# Reading a nanobody interface with a bacterial AtuA-like protein

The starting design is a 125-residue nanobody (VHH) whose CDR2 and CDR3 loops rest against a largely helical patch of its target, a bacterial AtuA-like ferredoxin-fold domain-containing protein. Every structure and every effect on binding described here comes from computation rather than experiment.

Target sequence: MRIKLYDIAHSRAGDKGNTLTLSLIPYSAEDYPLLCARVTAEAVSHHLQDIVAGEITRYELPNLPALQFVCQQALTGGVTTSLTMDTHGKSLSYALLEMWVETEVNGQGAMDNG

Starting nanobody: QVQLQESGGGLVQAGGSLRLSCAASGRTSSIKQMGWFRKAPGKEREFVAAIIAKYGFAYYADSVKGRFAFSRDNAKNTVYLQMNSLKPEDTAVYYCVAGTDSGILQNPSDGDLYWGQGTQVTVSS

The two are predicted to dock like this:
């Protein structure tokens, strides 16, 4: 079964110079382990490949809980100035939240008999 | 109130396997997560594995990934931990845990957790 990321989490964008940051905060803390397992830096990079040209690094903030993504050289099409990064940052958070998340076990999870 | 009963512990040689069981009773519909912790002598209590009840999604500590497998039987309100390729460092008392709020078992709050009495697992070299 797949769900949209926006059904279980919200996101905010920020910037620091030439980088964009994306937070991903589950509405319920019980979903944090699912976010950790499914919303990897590799999955996010693939999902945002048409928008983000640079490397994406994920940080875990288990005490909130939340994930933080740092996107180096974020925008394709030559737009990395401070005037456009705020607009692209908001678009990026909305784009992130459109990601599909698989809730079924994929090789390492529990087998459900019911 | 939720009650948990573990079983399946014992003595096994390194490289061997055991299957732990945990049967839940009482207000089992309130359970949001179930999991396993272990306590070895001289060590702090350590998270092993858990399942998010609404998805049936299991997650594991790095030290047991690929060796341990979580499963459940919803009709019996029972979870299982299949432990393969056991090592002497897996020796511990294993506790079944149930959480009834939206917290994460990996970072538990004591107020919403129910613990079993524990079952001893001993892995000889």
């Amino acid at each position: 079964m797949r769900i949209k990321l926006y059904d279980i989490a919200h996101s905010r964008a920020g910037d620091k110079g030439n980088t964009l940051t994306l937070s991903l905060i589950p509405y319920s803390a019980e979903d944090y382990p699912l976010l950790c397992a499914r919303v990897t830096a590799e999955a996010v990079s693939h999902h945002l490949q048409d928008i983000v040209a640079g490397e994406i690094t994920r940080y875990e903030l288990p005490n909130l809980p939340a994930l933080q993504f740092v996107c180096q050289q974020a925008l394709t099409g030559g737009v990395t100035t401070s005037l456009t990064m705020d607009t692209h940052g908001k678009s990026l958070s909305y784009a992130l939240l459109e990601m599909w998340v698989e809730t079924e076990v994929n090789g390492q999870g529990a087998m459900d008999n019911g | 109130q939720v009650q948990l009963q573990e079983s399946g512990g014992g003595l096994v040689q390194a490289g061997g396997s055991l299957r732990l069981s945990c049967a839940a009773s009482g207000r089992t519909s309130s359970i949001k997560q179930m999991g396993w912790f272990r306590k070895a002598p001289g060590k702090e209590r350590e998270f092993v594995a858990a399942i998010i009840a609404k998805y049936g999604f299991a997650y594991y500590a790095d030290s047991v990934k690929g060796r341990f497998a979580f499963s459940r039987d919803n009709a019996k309100n029972t979870v299982y931990l299949q432990m393969n390729s056991l090592k002497p460092e897996d020796t511990a008392v294993y506790y079944c845990v149930a959480g009834t709020d939206s917290g994460i078992l990996q970072n538990p709050s004591d107020g919403d957790l129910y613990w079993g009495q524990g079952t001893q697992v001993t892995v000889s070299s």

Residues are numbered sequentially along each chain, without an antibody numbering scheme. In the binder's CDR2, I52 and Y59 lie against target P33, F57 covers target L34 and A37, and K54 and Y55 both reach target D31. In CDR3, S102 makes a backbone hydrogen bond with target E30, I104 touches target A29, Y32 and P65, and N107 hydrogen-bonds to the backbone of target P62.

Each round mutates the parent sequence, meaning the best nanobody so far.

## The binder loops around target E30 and P33

Round 1 combines I51T in CDR2 with D101G in CDR3. Neither original residue keeps in contact with the target. Compared with the parent sequence, has binding improved?

Prediction: No, binding has declined sharply. The variant cannot be placed reliably on the target. Contacts do not explain this; either mutation might disturb the shape of its loop.

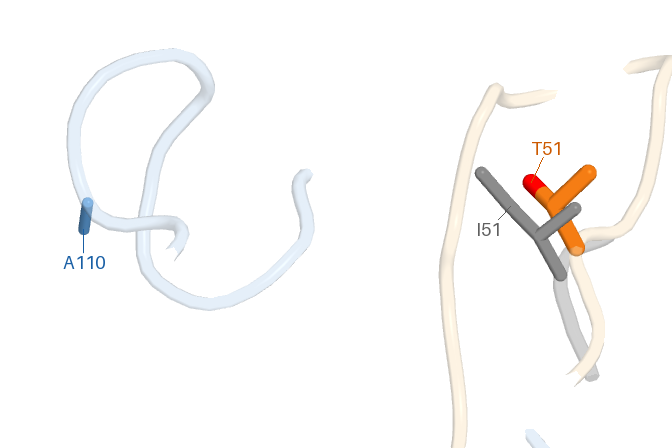
I51T near target A110, with the old side chain gray, the new one orange and the target blue, as in all the close-ups. Only one of the repeated predictions is pictured each time, with dashes for its possible hydrogen bonds; only those that persist from model to model count as bonds in the text.

Round 2 tries D101R alone, reversing the charge of that same CDR3 aspartate. Does it make the nanobody a better binder?

Prediction: No, a far worse one. No dependable binding pose emerges. Since glycine also accompanies a large loss here, the aspartate may support CDR3 from within the binder.

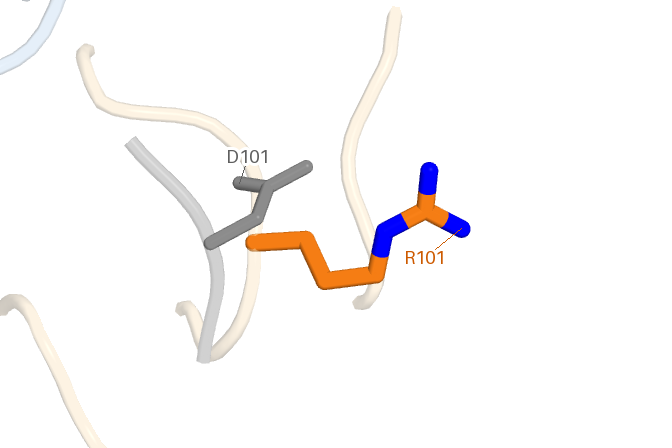
D101R, with no target residue near enough to be drawn.

Round 3 pairs Q33H in CDR1 with Y59I in CDR2. Binder Q33 grazes target E30, while binder Y59 rests on target P33. Is binding diminished in this variant?

Prediction: Yes, greatly diminished. The arrangement of the complex becomes uncertain. Aromatic rings pack well against proline, so losing the tyrosine is a plausible cause, but Q33H may contribute too.

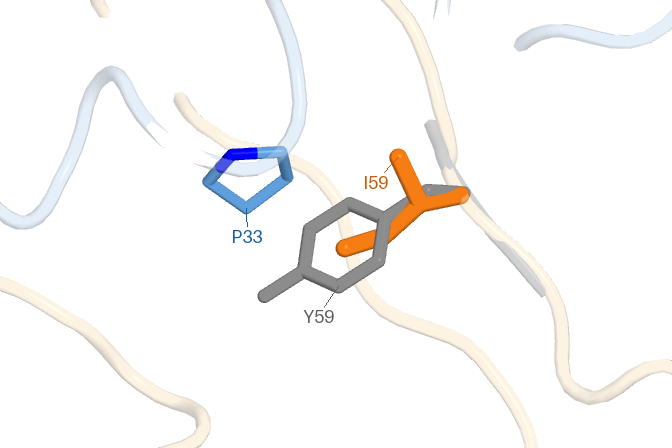
Y59I beside target P33, with the variant laid onto the parent's pose.

Round 4 introduces I52N, putting an amide in place of the CDR2 hydrocarbon that meets target P33. Is this variant a poorer binder than the parent sequence?

Prediction: Yes, a much poorer binder. It finds no convincing position on the target. Asparagine probably pays a price for leaving water, because a proline ring offers it no hydrogen bond in return.

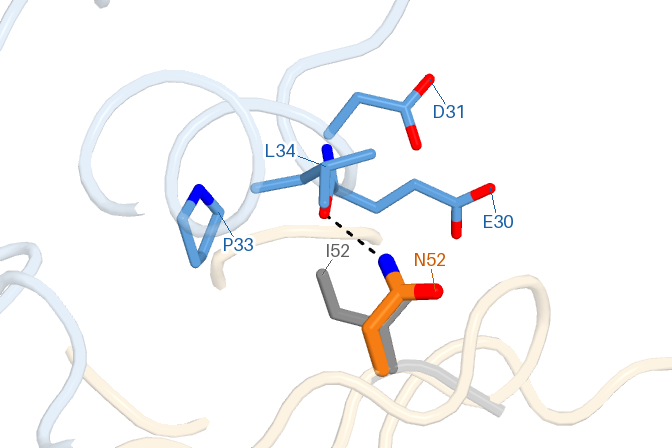
I52N among target E30, D31, P33 and L34.

Round 5 makes K54R in CDR2. The lysine lies along target E30 and forms salt bridges with target E30 and D31. Has binding improved with arginine?

Prediction: No, binding has declined steeply. The model gives no trustworthy pose. Positive charge alone is evidently insufficient, and arginine's broad, flat tip may not fit where lysine's compact one does.

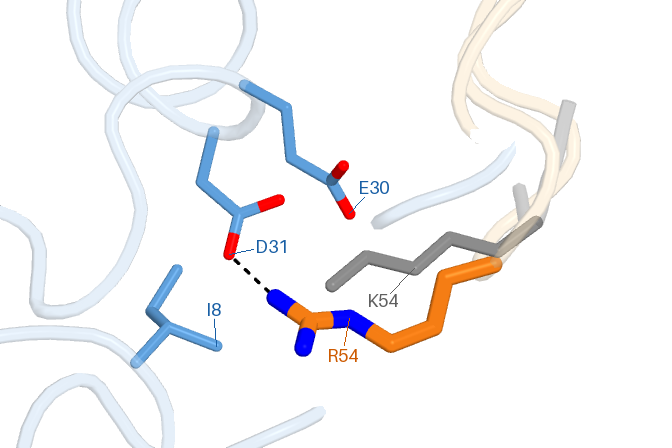
K54R with target I8, E30 and D31.

Round 6 brings G103H to CDR3, where the glycine only brushes target E30. Does this make a better binder?

Prediction: No, a worse one. Its placement is unclear. Histidine may crowd the interface or resist a backbone bend that glycine adopts easily.

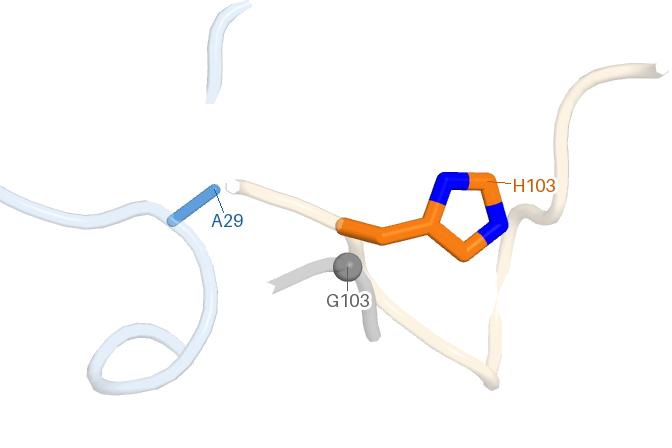
G103H near target A29.

Round 7 changes the neighbouring position with S102D. The serine's backbone hydrogen-bonds to the backbone of target E30. Is binding diminished?

Prediction: Yes, diminished. No reliable complex is found. Aspartate could in principle keep the backbone bond, but its negative charge is probably unwelcome so close to target E30.

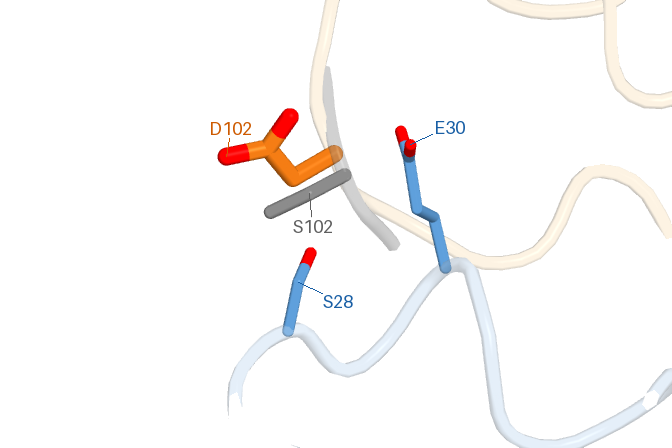
S102D beside target S28 and E30.

Round 8 returns to the CDR2 isoleucine on target P33, shortening it with I52A. Is this variant a poorer binder than the parent sequence?

Prediction: Yes, a poorer binder. Alanine loses the packing on target P33 and only skims target E30. The loss is milder than with asparagine, suggesting that removing nonpolar bulk hurts and adding polarity hurts further.

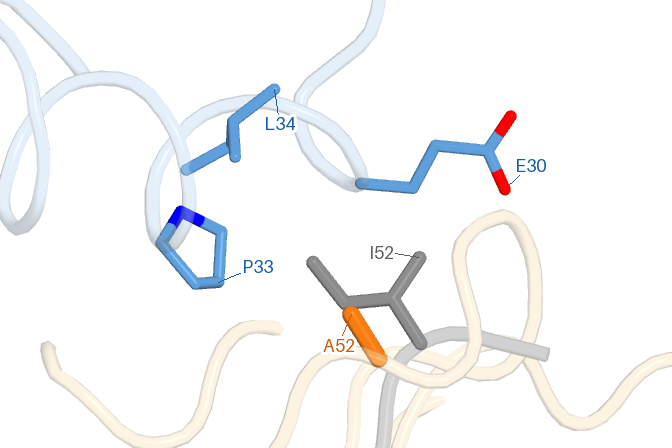
I52A with target E30, P33 and L34.

## The target's P62 loop and acidic edge

Round 9 combines I51M with N107E. Binder I51 has no lasting target contact, whereas binder N107 hydrogen-bonds to the backbone of target P62. Has binding improved over the parent sequence?

Prediction: No, binding is on a par. Binder M51 still has no regular partner, and binder E107 just reaches target N63. The hydrogen bond seems dispensable, unless the methionine compensates for its loss. Neither mutation is kept.

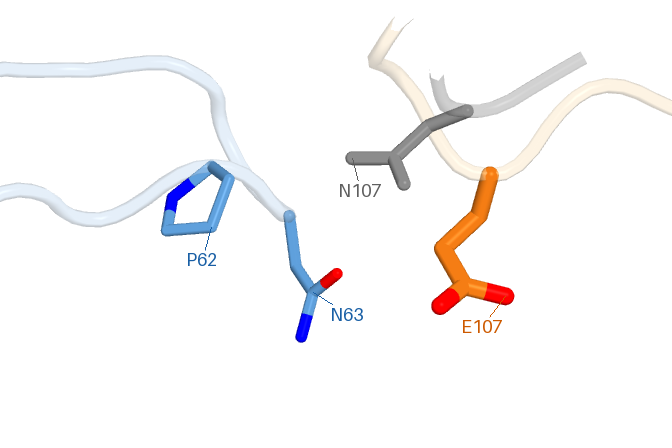
N107E next to target P62 and N63.

Round 10 applies K32E in CDR1, where the lysine makes only glancing contact with target E30. Does it make a better binder?

Prediction: No, a far worse one. The variant has no well-defined pose. Charges act beyond touching distance, so the likely cause is that attraction to target E30 turns into repulsion.

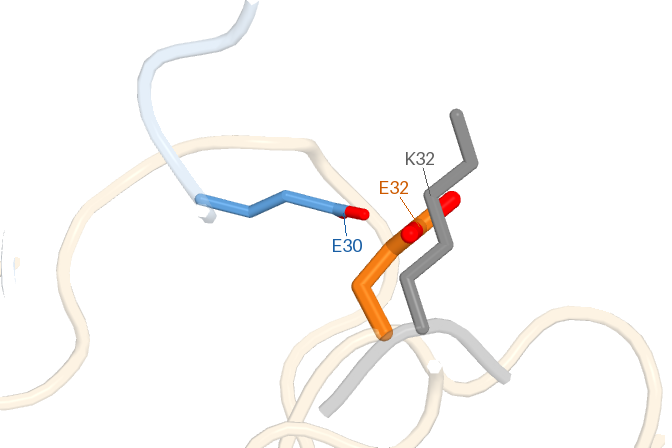
K32E near target E30.

## CDR2 and the surface around target L34

Round 11 makes F57N, exchanging the CDR2 ring that covers target L34 and A37 for an amide. Is binding diminished?

Prediction: Yes, severely diminished. The nanobody can no longer be positioned with confidence. A small polar residue presumably cannot replace phenylalanine on this nonpolar face of the helix.

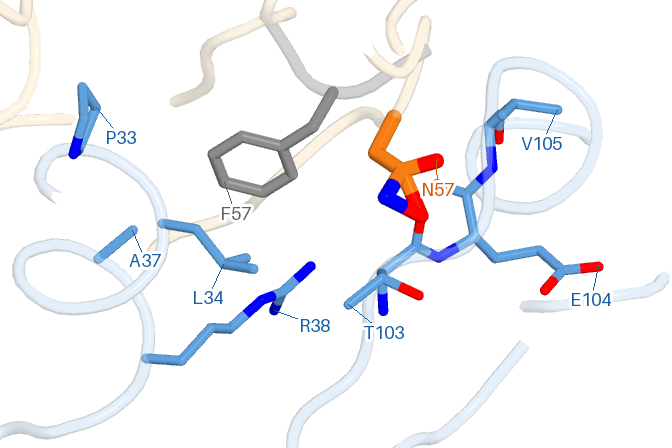
F57N with target P33, L34, A37, R38, T103, E104 and V105.

Round 12 tries G56M at a CDR2 glycine that has no persistent target contact. Is this variant a poorer binder than the parent sequence?

Prediction: Yes, a poorer binder. Methionine gains only a faint touch on target E104. That contact does not explain the decline; the loop may rely on glycine's flexibility to turn.

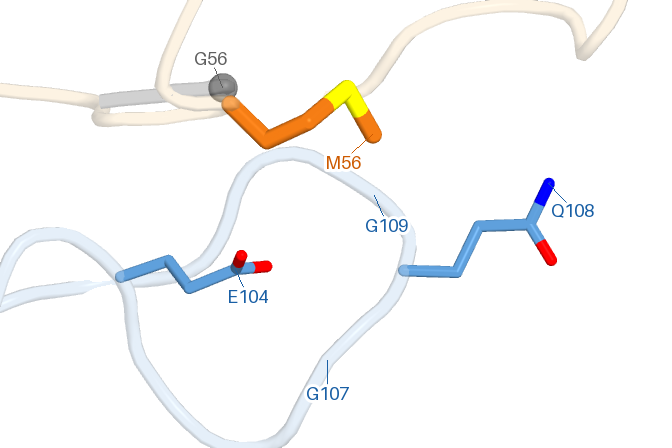
G56M near target E104, G107, Q108 and G109.

Round 13 introduces Y59R, replacing the CDR2 tyrosine that leans on target P33. Has binding improved?

Prediction: No, binding has declined greatly. No credible pose remains. This mutation stands alone, and together with round 3 it suggests that the proline favors an aromatic partner here.

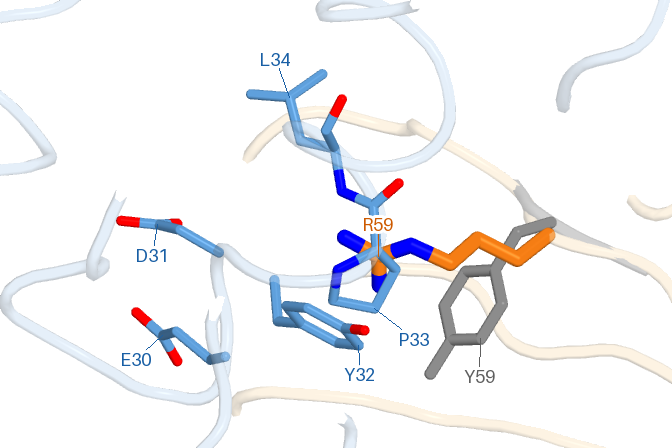
Y59R laid onto the parent's pose, with target E30, D31, Y32, P33 and L34.

Round 14 makes Y55W in CDR2. The tyrosine hydrogen-bonds to target D31 and sits against target D31, L34 and T103. Does tryptophan make a better binder?

Prediction: Yes, it does. Binder W55 keeps the hydrogen bond and the packing on target L34 and T103, and also reaches target I3. Its larger ring probably covers more nonpolar surface while still offering a hydrogen-bond donor. Elsewhere, binder R72 gains a backbone hydrogen bond with target N113. Y55W joins the parent sequence.

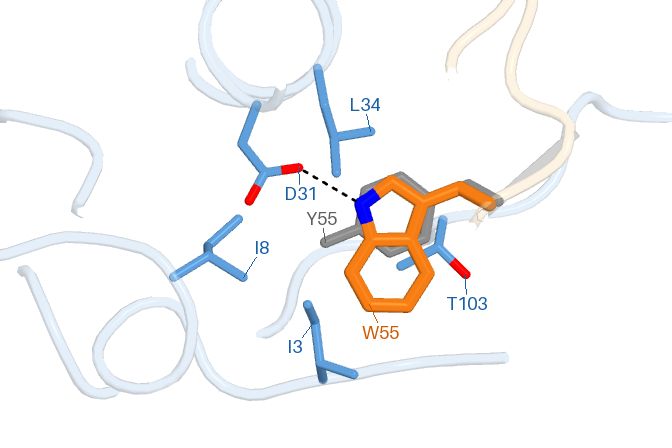
Y55W among target I3, I8, D31, L34 and T103.

## From target E30 across to P62 and P65

Round 15 pairs K32Y in CDR1 with L105R in CDR3. In the new parent sequence, binder K32 lies against target E30 and binder L105 lightly touches target P33. Is binding diminished?

Prediction: Yes, greatly diminished. The pose is too uncertain to read. Losing a positive charge near the glutamate could be responsible, as could placing one near the proline; this round cannot separate them.

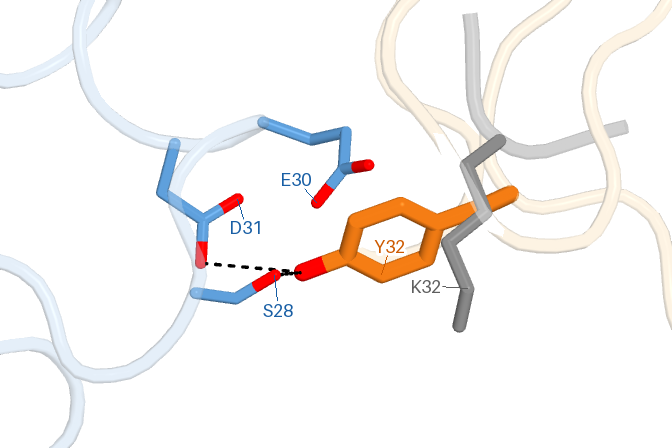
K32Y with target S28, E30 and D31.

Round 16 tries N107L. In the current parent sequence, this CDR3 asparagine merely grazes target N63. Is the variant a poorer binder?

Prediction: Yes, a poorer binder. Leucine brushes target P62 and the nanobody shifts, bringing binder I104 onto target P33 while binder R72 loses its backbone bond with target N113. Given the tolerance of glutamate in round 9, this position may prefer a polar side chain.

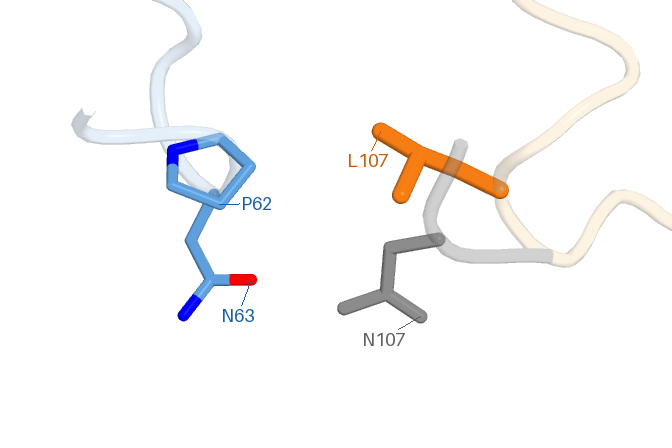
N107L beside target P62 and N63.

Round 17 makes K54N, putting a short, neutral residue in place of the CDR2 lysine that pairs with target E30 and D31. Has binding improved over the parent sequence?

Prediction: No, binding has declined sharply. Asparagine holds no consistent contact, so the salt bridges vanish, and the backbone bond between binder R72 and target N113 goes too. Taken with K54R, this suggests that both lysine's charge and its shape matter.

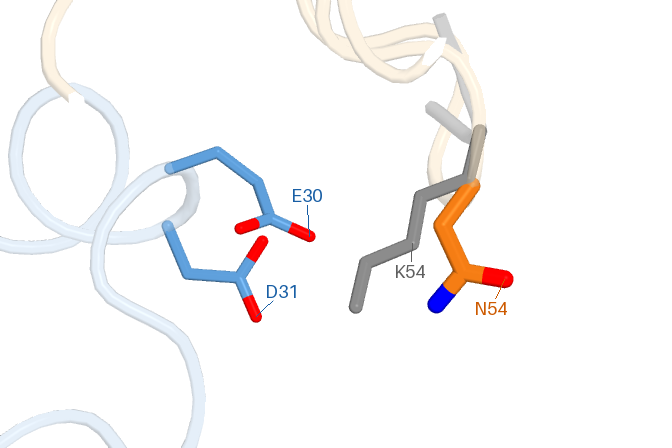
K54N near target E30 and D31.

Round 18 combines A58I in CDR2 with I104Y in CDR3. In the parent sequence, binder A58 rests on target A110, while binder I104 no longer has a steady partner. Does the pair make a better binder?

Prediction: Yes, it does. Binder Y104 nestles against target A29, Y32, P33 and P65 and hydrogen-bonds to the backbone of target P62, while binder I58 only skims target V105. Binder S102 gains a backbone bond with target A29, and binder N107 regains its bond to target P62. Binder R72 gives up a salt bridge with target D112 and its bond with target N113.

The contacts point toward the tyrosine, whose ring and hydroxyl can link the target's helix and loop, but neither mutation is tested alone. Both enter the parent sequence.

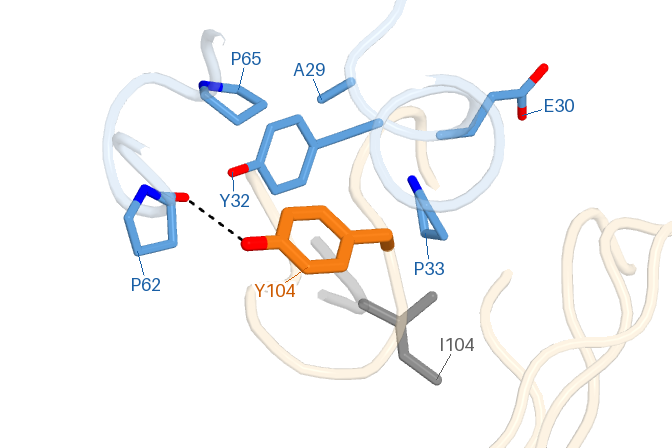
I104Y among target A29, E30, Y32, P33, P62 and P65.

Round 19 introduces K32R at the CDR1 lysine, which now makes only marginal contact with target E30. Is binding diminished?

Prediction: No, it is undiminished, at about the same level. Arginine forms a salt bridge with target E30, perhaps adding little to the attraction that lysine already supplies. The parent sequence keeps its lysine.

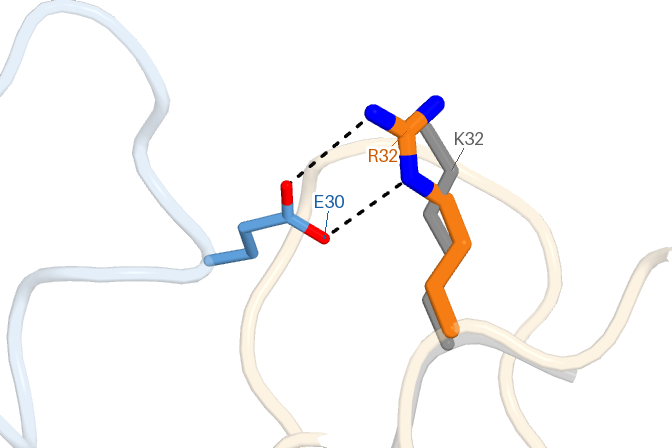
K32R beside target E30.

## The interface as a whole

The best design carries Y55W, A58I and I104Y. It is predicted to bind far better than the starting nanobody, although confidence in its modelled interface is only moderate.

Final nanobody: QVQLQESGGGLVQAGGSLRLSCAASGRTSSIKQMGWFRKAPGKEREFVAAIIAKWGFIYYADSVKGRFAFSRDNAKNTVYLQMNSLKPEDTAVYYCVAGTDSGYLQNPSDGDLYWGQGTQVTVSS

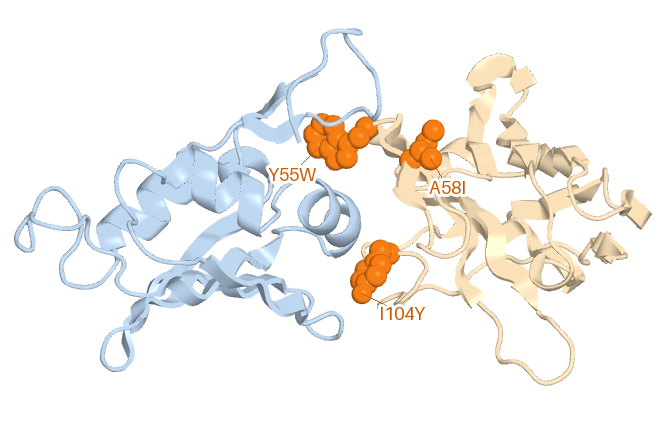
The whole final complex, with the target pale blue, the binder pale orange and the side chains changed by Y55W, A58I and I104Y as orange spheres.

The predictions favor aromatic rings over the target's nonpolar surface, especially rings that can also make a hydrogen bond. Binder W55 covers target M1, I3, I8, L34 and T103 while bonding to target D31, and binder F57 lies on target L34, A37, T103 and V105. Binder Y59 rests on target P33, and binder Y104, favored in combination with I58, spans from that proline to the target's P62 loop. Binder position 52 does best with isoleucine's nonpolar bulk.

Near target E30 and D31, the predictions favor positive charge: lysine in particular at binder position 54, and either lysine or arginine at 32. Hydrogen bonds from binder Q33, S102 and N107 to the target's backbone complete the interface, with position 107 appearing to prefer a polar residue.

In the binder, the predictions argue against acidic residues at 32 or 102, small polar or charged replacements for the packing residues at 52, 57 and 59, and bulky substitutes for G56 or G103. They also favor keeping binder D101, which seems to matter even without a steady contact with the target.